Engineer: The target is an SRPBCC family protein from Herbidospora: MIDIGWTSREVTRDDETVAVVLRRDFGSPLDDVWDALTDPERLKRWFLPVSGDLRPGGAFTTEGGAGGTILTCEKPSLKVTYGGETSIVTVTLTAEDDATTLELIHSVPLAMAQSGAGALWVGPGWDEAFLALELFLTGKEAQGQVTPEYGRATVAAWVTAIETSGTATPDEIETARQMALQQYAG

The starting design is a 63-residue minibinder: SEEERRYRIAFLKFILFGLLLFKGRRGFGLSVEEIKEYLDNVDNITDEEFEELYRRYLEYRRR

Here is the predicted structure of the unmutated complex.
């Protein structure tokens, strides 16, 4: 079964920014989810190895990847730059009984994204991260879960979110869809 | 053409940003700083730079 329906996806756009919003309920206590997001020993198991000065104002690096600056880190909220000074990721956790709702917002300048279709640059990647986090928190094997079929499903879900948002033309969406399929489903 | 160039720039942003955030530069042959520099200056990328990056991307995908 492809893990798509547990995550809600939204695209927003204003005069200055385009953002993706992902929300998902995890069946783990808030403290466990928070530790998975902020402890480098946990992050390397499900996301990427992270190093650097891991406190507000500090710079961090992911293995072979981006990195950024920790802008705020005060449980249950984390805000960082990631992949560039204007690329902002904000995570907020909310406790619901024995479960935790995780909301991730990733924004970039409109000039960079060009339209809401830019959500396809990163949306499927965050879906993969949410799946990995779920598998990590539940002690399940991650190997073999990200397939071309899964990639196609995440791309389709983001196309729907962009269409619902009204933030891009059909041509912009189709161009971005083709690029996303090469990146995430190939 | 100008339209073709805009498409190539968009495609490069797509590839480099995704690699930077989620897959890293493993197998792509660029340092993190090189990727960031390309992204910061992507609107000014030369045709030669684009073709080189695209060639690397195709090789990366085959692995």
């Amino acid at each position: 079964m492809i893990d798509i329906g547990w995550t809600s996806r939204e695209v927003t756009r204003d005069d200055e920014t385009v953002a993706v919003v992902l929300r998902r309920d995890f069946g783990s206590p808030l403290d466990d989810v928070w530790d998975a997001l902020t402890d480098p020993e946990r992050l390397k198991r499900w996301f990427l190895p992270v190093s650097g000065d891991l406190r507000p104002g500090g710079a961090f690096t992911t293995e072979g990847g981006a990195g950024g600056t920790i802008l705020t880190c005060e449980k249950p909220s984390l805000k960082v730059t990631y992949g560039g000074e204007t690329s902002i990721v904000t995570v907020t956790l909310t406790a619901e009984d024995d479960a935790t709702t995780l909301e991730l917002i990733h924004s970039v300048p409109l000039a960079m994204a060009q339209s809401g279709a830019g959500a396809l640059w990163v949306g499927p990647g965050w879906d993969e991260a949410f799946l990995a986090l779920e598998l990590f928190l539940t002690g399940k094997e991650a190997q073999g879960q990200v397939t071309p079929e899964y990639g196609r499903a995440t791309v389709a879900a983001w196309v729907t979110a962009i269409e619902t948002s009204g933030t891009a033309t059909p041509d912009e969406i189709e161009t971005a869809r083709q690029m996303a399929l090469q990146q995430y489903a190939g | 053409s100008e339209e073709e160039r805009r498409y190539r720039i968009a495609f490069l942003k797509f590839i480099l940003f995704g690699l930077l955030l989620f897959k890293g530069r493993r197998g792509f042959g660029l340092s993190v700083e090189e990727i960031k520099e390309y992204l910061d200056n992507v609107d000014n990328i030369t045709d030669e730079e684009f073709e080189e990056l695209y060639r690397r991307y195709l090789e990366y995908r085959r692995r």

Where do they meet?

Analyst: Mostly along the binder's first helix. Its Tyr7, Phe11 and Phe14 lie against the target's helical Met179, and its Lys13 hydrogen-bonds to the backbone of target Met112. Binder Phe17 sits among target Gly83, His106, Val108, Met112, Trp121 and Val122, while binder Leu20 and Leu21 use their backbones to bond to target Ala66 and Tyr82. All structures here are modelled, so every effect on binding is a prediction, not a measurement.

Engineer: With that design as the baseline, does binding go down after changing Ala10 to Leu and Gly18 to Val?

Analyst: No, predicted binding rises greatly. Ala10 only grazes target Met179, whereas leucine packs against it and Trp121. Val18 rests on target Gln183, which glycine hardly reaches. Both add nonpolar surface where there was little, which probably helps, though their shares can't be separated. This variant becomes the baseline.

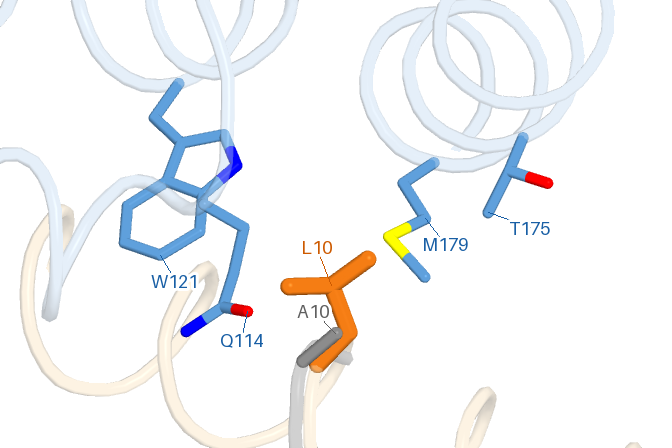
Ala10 to Leu near target Trp121 and Met179, with the old side chain gray, the new one orange and target residues blue. Each close-up shows one of several predicted models, with close polar atoms joined by dashes; a bond that most other predictions lack is treated as absent in the text.

Engineer: Rank Tyr7 to Glu plus Arg26 to Glu against the baseline. Which binds more strongly?

Analyst: Neither; they look equivalent in the predictions. Glu7 keeps the tyrosine's contact with target Thr175 but loses Met179, and loop position 26 has no lasting contact either way. The ring at 7 seems dispensable here. The baseline stays.

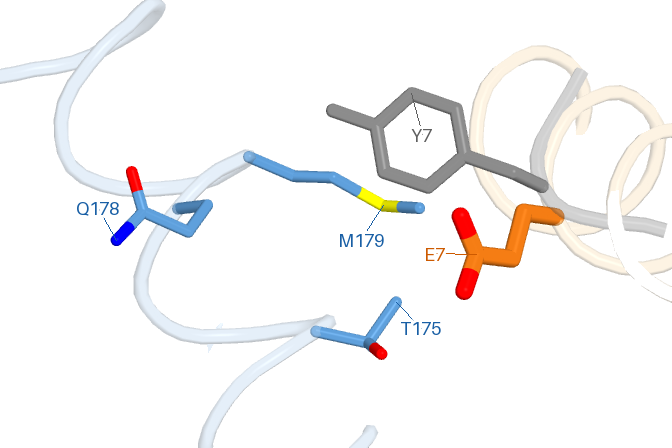
Tyr7 to Glu beside target Thr175 and Met179.

Engineer: Do Phe14 to Thr and Phe17 to Asn make the association less stable?

Analyst: Yes, it is predicted to be far less stable, and the binder can't be placed reliably. In the baseline, Phe14 covers target Trp121, Met179 and their neighbors, and Phe17 fills the pocket by Val108 and Val122. Small polar replacements presumably leave both patches uncovered.

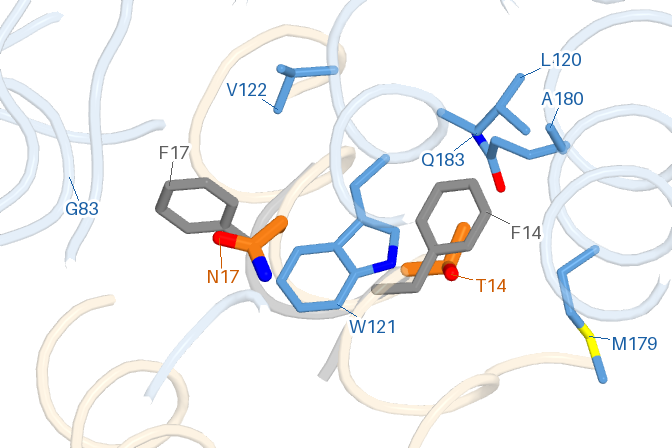
Phe14 to Thr and Phe17 to Asn, with target Trp121, Val122 and Met179.

Engineer: Can you tell me whether Tyr54 to Arg with Arg61 to Gly improves affinity?

Analyst: No, predicted affinity drops sharply. From the binder's third helix, Tyr54 hydrogen-bonds to target Gln182, and Arg61 to that residue's backbone. Arg54 makes no lasting contact, and Gly61 just brushes target Gly186. Losing those bonds may be the cost, and glycine may also loosen the helix.

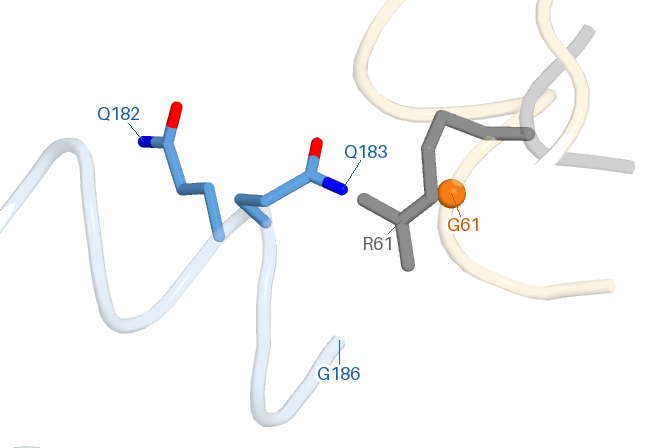
Arg61 to Gly near target Gln182 and Gly186.

Engineer: Claim: a variant with Leu21 to Met and Val32 to Ala binds about as well as the baseline. True or false?

Analyst: False; it is predicted to bind worse. Met21 keeps leucine's backbone bond and packing with target Tyr82 and adds His106, while Ala32 still meets target Gly65. Binder Tyr57 slips off target Gln182, but the contacts don't clearly explain the decline.

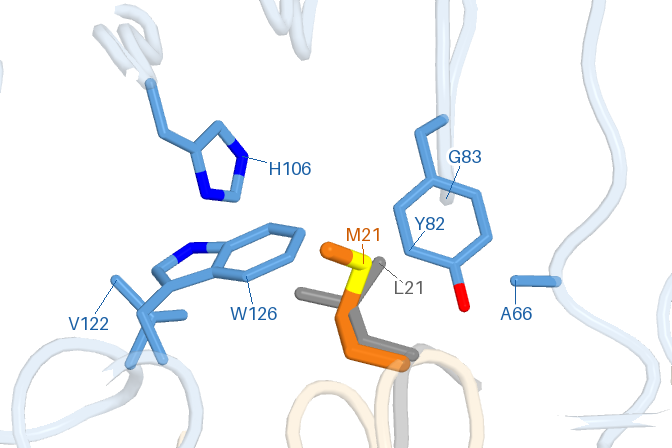
Leu21 to Met beside target Tyr82 and His106.

Engineer: Would Phe17 to Asn with Arg26 to Pro outcompete the baseline?

Analyst: No, it would be expected to lose, and the binder sits differently. Of the phenylalanine's pocket contacts, Asn17 retains only target Gly83. Pro26 skims target Gln183, where arginine had no lasting partner. An underfilled pocket is a likely cause, though proline may also redirect the loop.

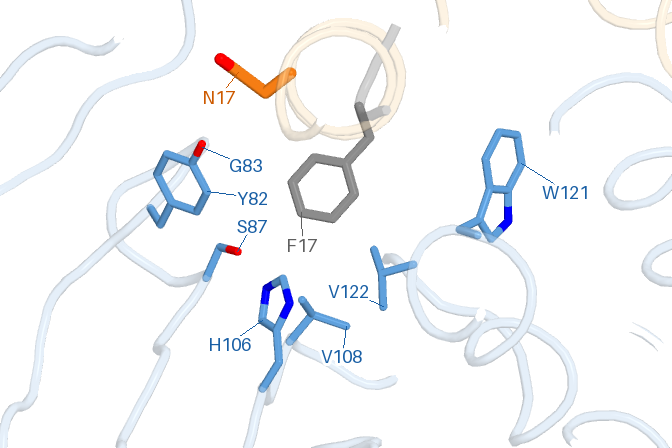
Phe17 to Asn among target Gly83, His106, Val108 and Val122.

Engineer: After Phe17 to Trp and Arg25 to Glu, does binding go down?

Analyst: Yes, it goes down in the predictions. Trp17 gains target Trp121 but loses His106, Val108 and Val122, suggesting that the larger ring fits the pocket poorly. Glu25 makes a backbone bond to target Gly64 that arginine lacked, yet the pair still falls short.

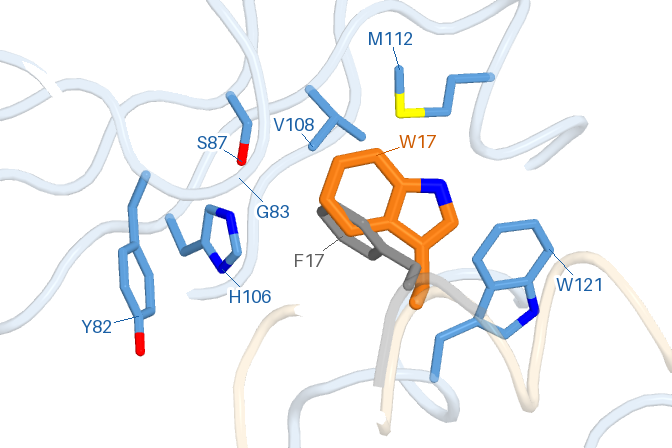
Phe17 to Trp among target His106, Val108, Met112 and Trp121.

Engineer: Which binds more strongly, the baseline or Arg25 to Lys with Leu58 to Glu?

Analyst: The baseline, by prediction. Lys25 gains a salt bridge and a backbone bond with target Glu63, and position 58 only grazes target Gln182 before and after. Binder Phe17 loses target Ser87, but the cause is unclear. Exposed salt bridges often add little, because water competes for both charges.

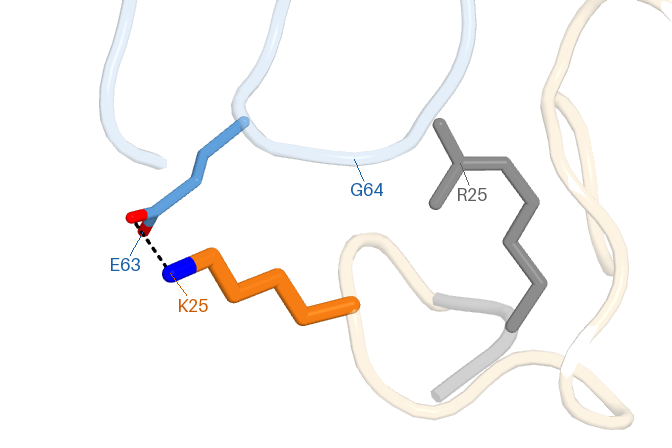
Arg25 to Lys near target Glu63 and Gly64, with the old binder overlaid on the new pose.

Engineer: Is the association less stable with Phe14 to Met and Tyr57 to Trp?

Analyst: No, it is predicted to be more stable. Met14 keeps target Trp121, Met179 and Gln183, giving up Ala180 and Tyr184. Trp57, like the tyrosine, packs on target Gln182 and hydrogen-bonds to Gln183. Binder Tyr7 gains a bond to Gln182 as Arg61 loses one, and binder Leu10 reaches target Gln114. Flexible methionine or the broader ring may fit more snugly, but neither can be credited alone. This is the new baseline.

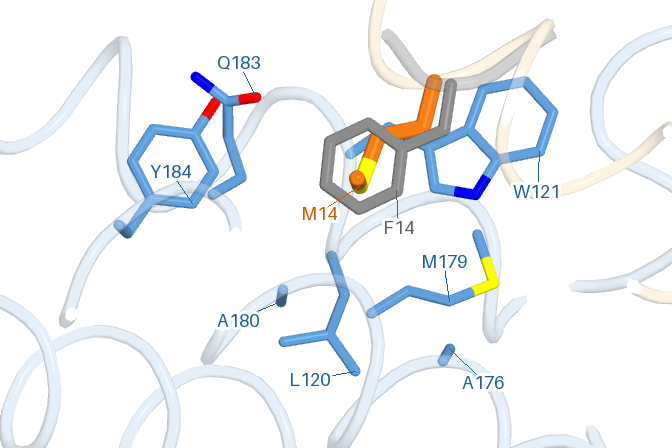
Phe14 to Met among target Trp121, Met179 and Gln183.

Engineer: Does affinity improve with Lys13 to Leu and Leu21 to Ile?

Analyst: No, computed affinity falls steeply. Lys13 lies along target Trp121 and hydrogen-bonds to the backbones of Ala111 and Met112. Leucine has no amine to offer and loses all of this. Ile21 keeps target Tyr82 and adds His106, while binder Leu20 loses its backbone bond to target Ala66. I suspect the missing lysine most.

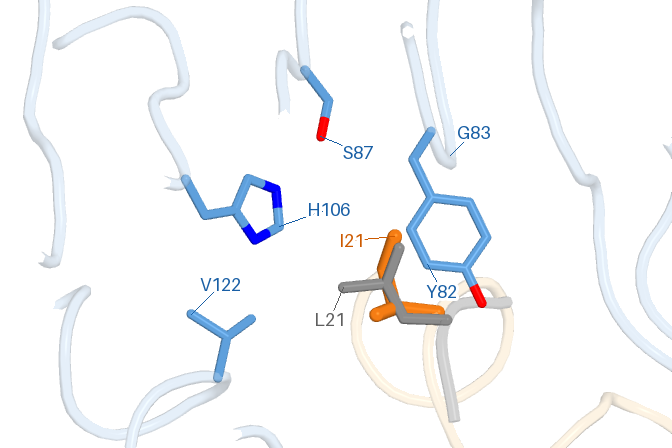
Leu21 to Ile beside target Tyr82 and His106.

Engineer: True or false: Phe17 to Glu with Arg61 to Ile binds about as well as the baseline.

Analyst: False; predicted binding is far worse, with no trustworthy placement of the binder. Arg61 only brushes target Gln182 and Gly186 in this baseline, so the likelier cause is replacing Phe17 with a charge that is costly to bury in a largely nonpolar pocket.

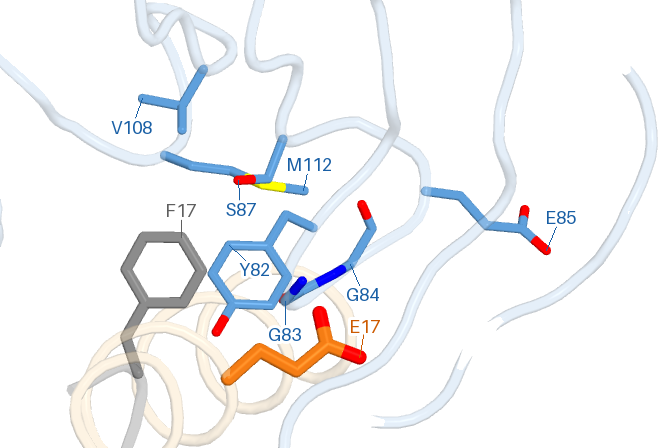
Phe17 to Glu near target Gly83, Ser87, Val108 and Met112.

Engineer: Would Leu21 to Ile with Lys36 to Tyr outcompete the baseline?

Analyst: Plausibly not; they are predicted to be evenly matched, so the baseline stays. Ile21 again keeps target Tyr82 and adds His106. Lys36 hardly touches target Ala66, while tyrosine packs on Gly83 and Gly84 and bonds to the latter's backbone. This points further to Lys13 in the earlier isoleucine variant, although Tyr36 could be masking a cost here.

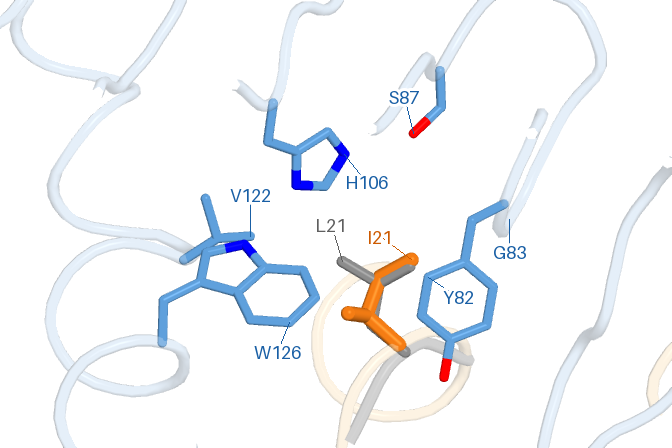
Leu21 to Ile with target Tyr82, Gly83 and His106.

Engineer: Does binding go down after Lys13 to Arg and Met14 to Leu?

Analyst: Yes, predicted binding goes down a long way. Leu14 touches the same target residues as methionine. Arg13 stays on target Trp121 but loses the backbone bonds to Ala111 and Met112. That suggests the site needs lysine's particular reach and compact amine, beyond its charge, though leucine's branching may also matter.

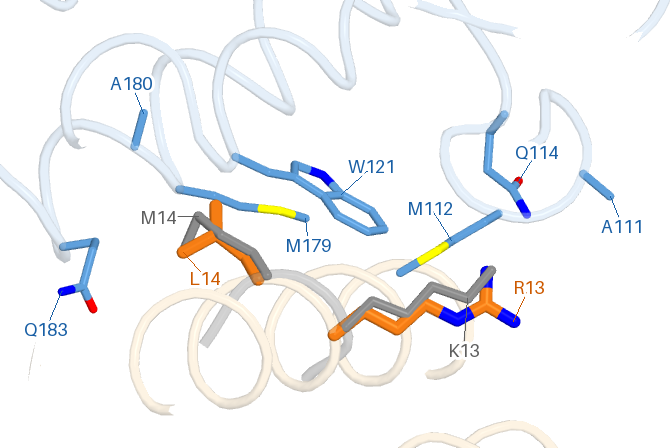
Lys13 to Arg and Met14 to Leu, with target Ala111, Met112, Trp121 and Met179.

Engineer: Rank Phe17 to Tyr plus Arg25 to Lys against the baseline.

Analyst: The baseline is predicted to bind more strongly. Tyr17 hydrogen-bonds to target Ser87 and His106 but loses Val108, and binder Lys13 loses its bond to target Met112. Lys25 gives up arginine's faint contact with target Glu63. The added hydroxyl may displace the ring without repaying the cost of its burial.

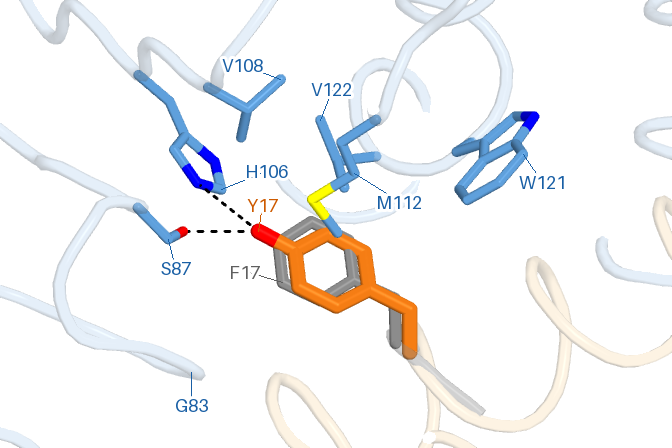
Phe17 to Tyr among target Ser87, His106 and Val108.

Engineer: Do Tyr7 to His and Leu21 to Phe destabilize the association?

Analyst: Yes, the computed stability is much lower. His7 keeps target Thr175 and Met179 but loses the bond to Gln182. Phe21 extends beyond target Tyr82 to His106 and Val122, while binder Phe17 loses Ser87 and His106. Since position 7 tolerated glutamate earlier, I lean toward the new ring crowding Phe17.

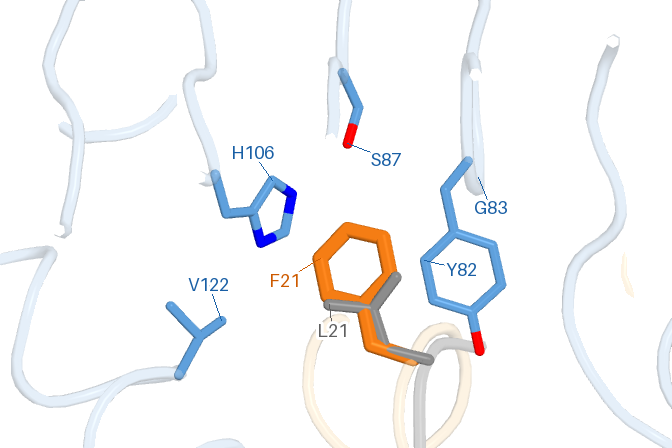
Leu21 to Phe near target Tyr82, His106 and Val122.

Engineer: Can you tell me whether Leu21 to Tyr with Lys23 to Arg improves affinity?

Analyst: No, predicted affinity drops. Tyr21 adds target His106, Val122 and a hydrogen bond to Ser87. Arg23 forms a salt bridge with target Glu128, where lysine only skimmed Gln183. But binder Phe17 loses target Ser87, His106 and Val108, so again a ring at 21 seems to push it aside.

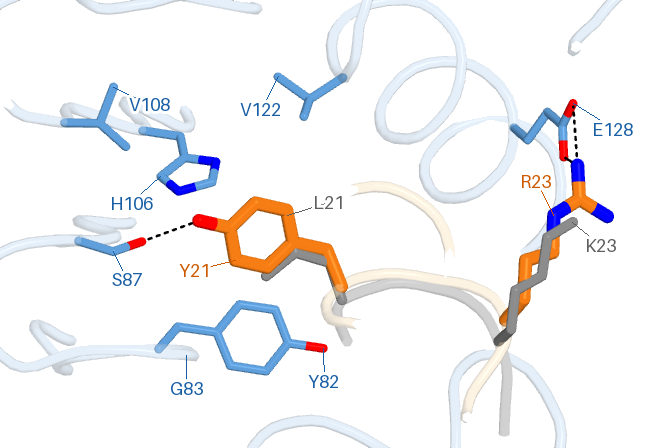
Leu21 to Tyr and Lys23 to Arg, with target Ser87, His106, Val108 and Glu128.

Engineer: Which design comes out best overall?

Analyst: The one carrying Ala10 to Leu, Gly18 to Val, Phe14 to Met and Tyr57 to Trp: SEEERRYRILFLKMILFVLLLFKGRRGFGLSVEEIKEYLDNVDNITDEEFEELYRRWLEYRRR

Its interface is modelled with confidence, and it is predicted to bind far better than the start.

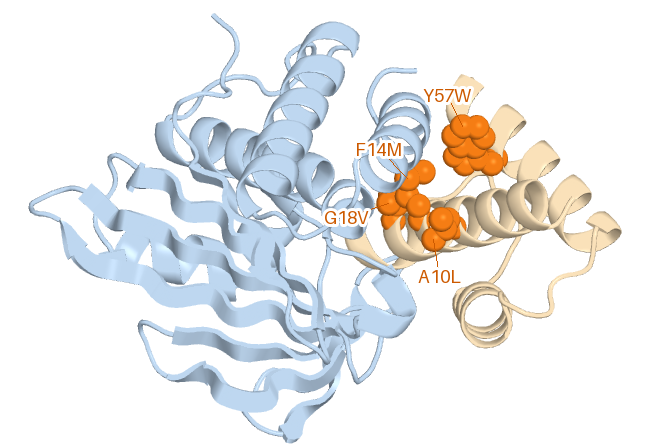
The final complex, with the target pale blue, the binder pale orange and the side chains that differ from the start as orange spheres.

Engineer: So what does this target want from a binder?

Analyst: Because the changes came in pairs, single positions are inferences. The predictions favor a first helix with phenylalanine at 17, filling the pocket at target His106, Val108, Met112 and Val122, and lysine at 13, bonding to the backbones of target Ala111 and Met112. They favor nonpolar Leu10, Met14 and Val18 across target Trp121, Met179 and Gln183, and leucine, or perhaps isoleucine, at 21 beside target Tyr82. On the third helix, they favor keeping Tyr54 and placing tryptophan at 57, by target Gln182 and Gln183.

They disfavor polar, charged or larger residues at 17, rings at 21, leucine or arginine at 13, and losing Tyr54 and Arg61 together. Extra salt bridges from the binder's loop bring no predicted gain in these variants, so preserving the fit of Phe17 and Lys13 comes first.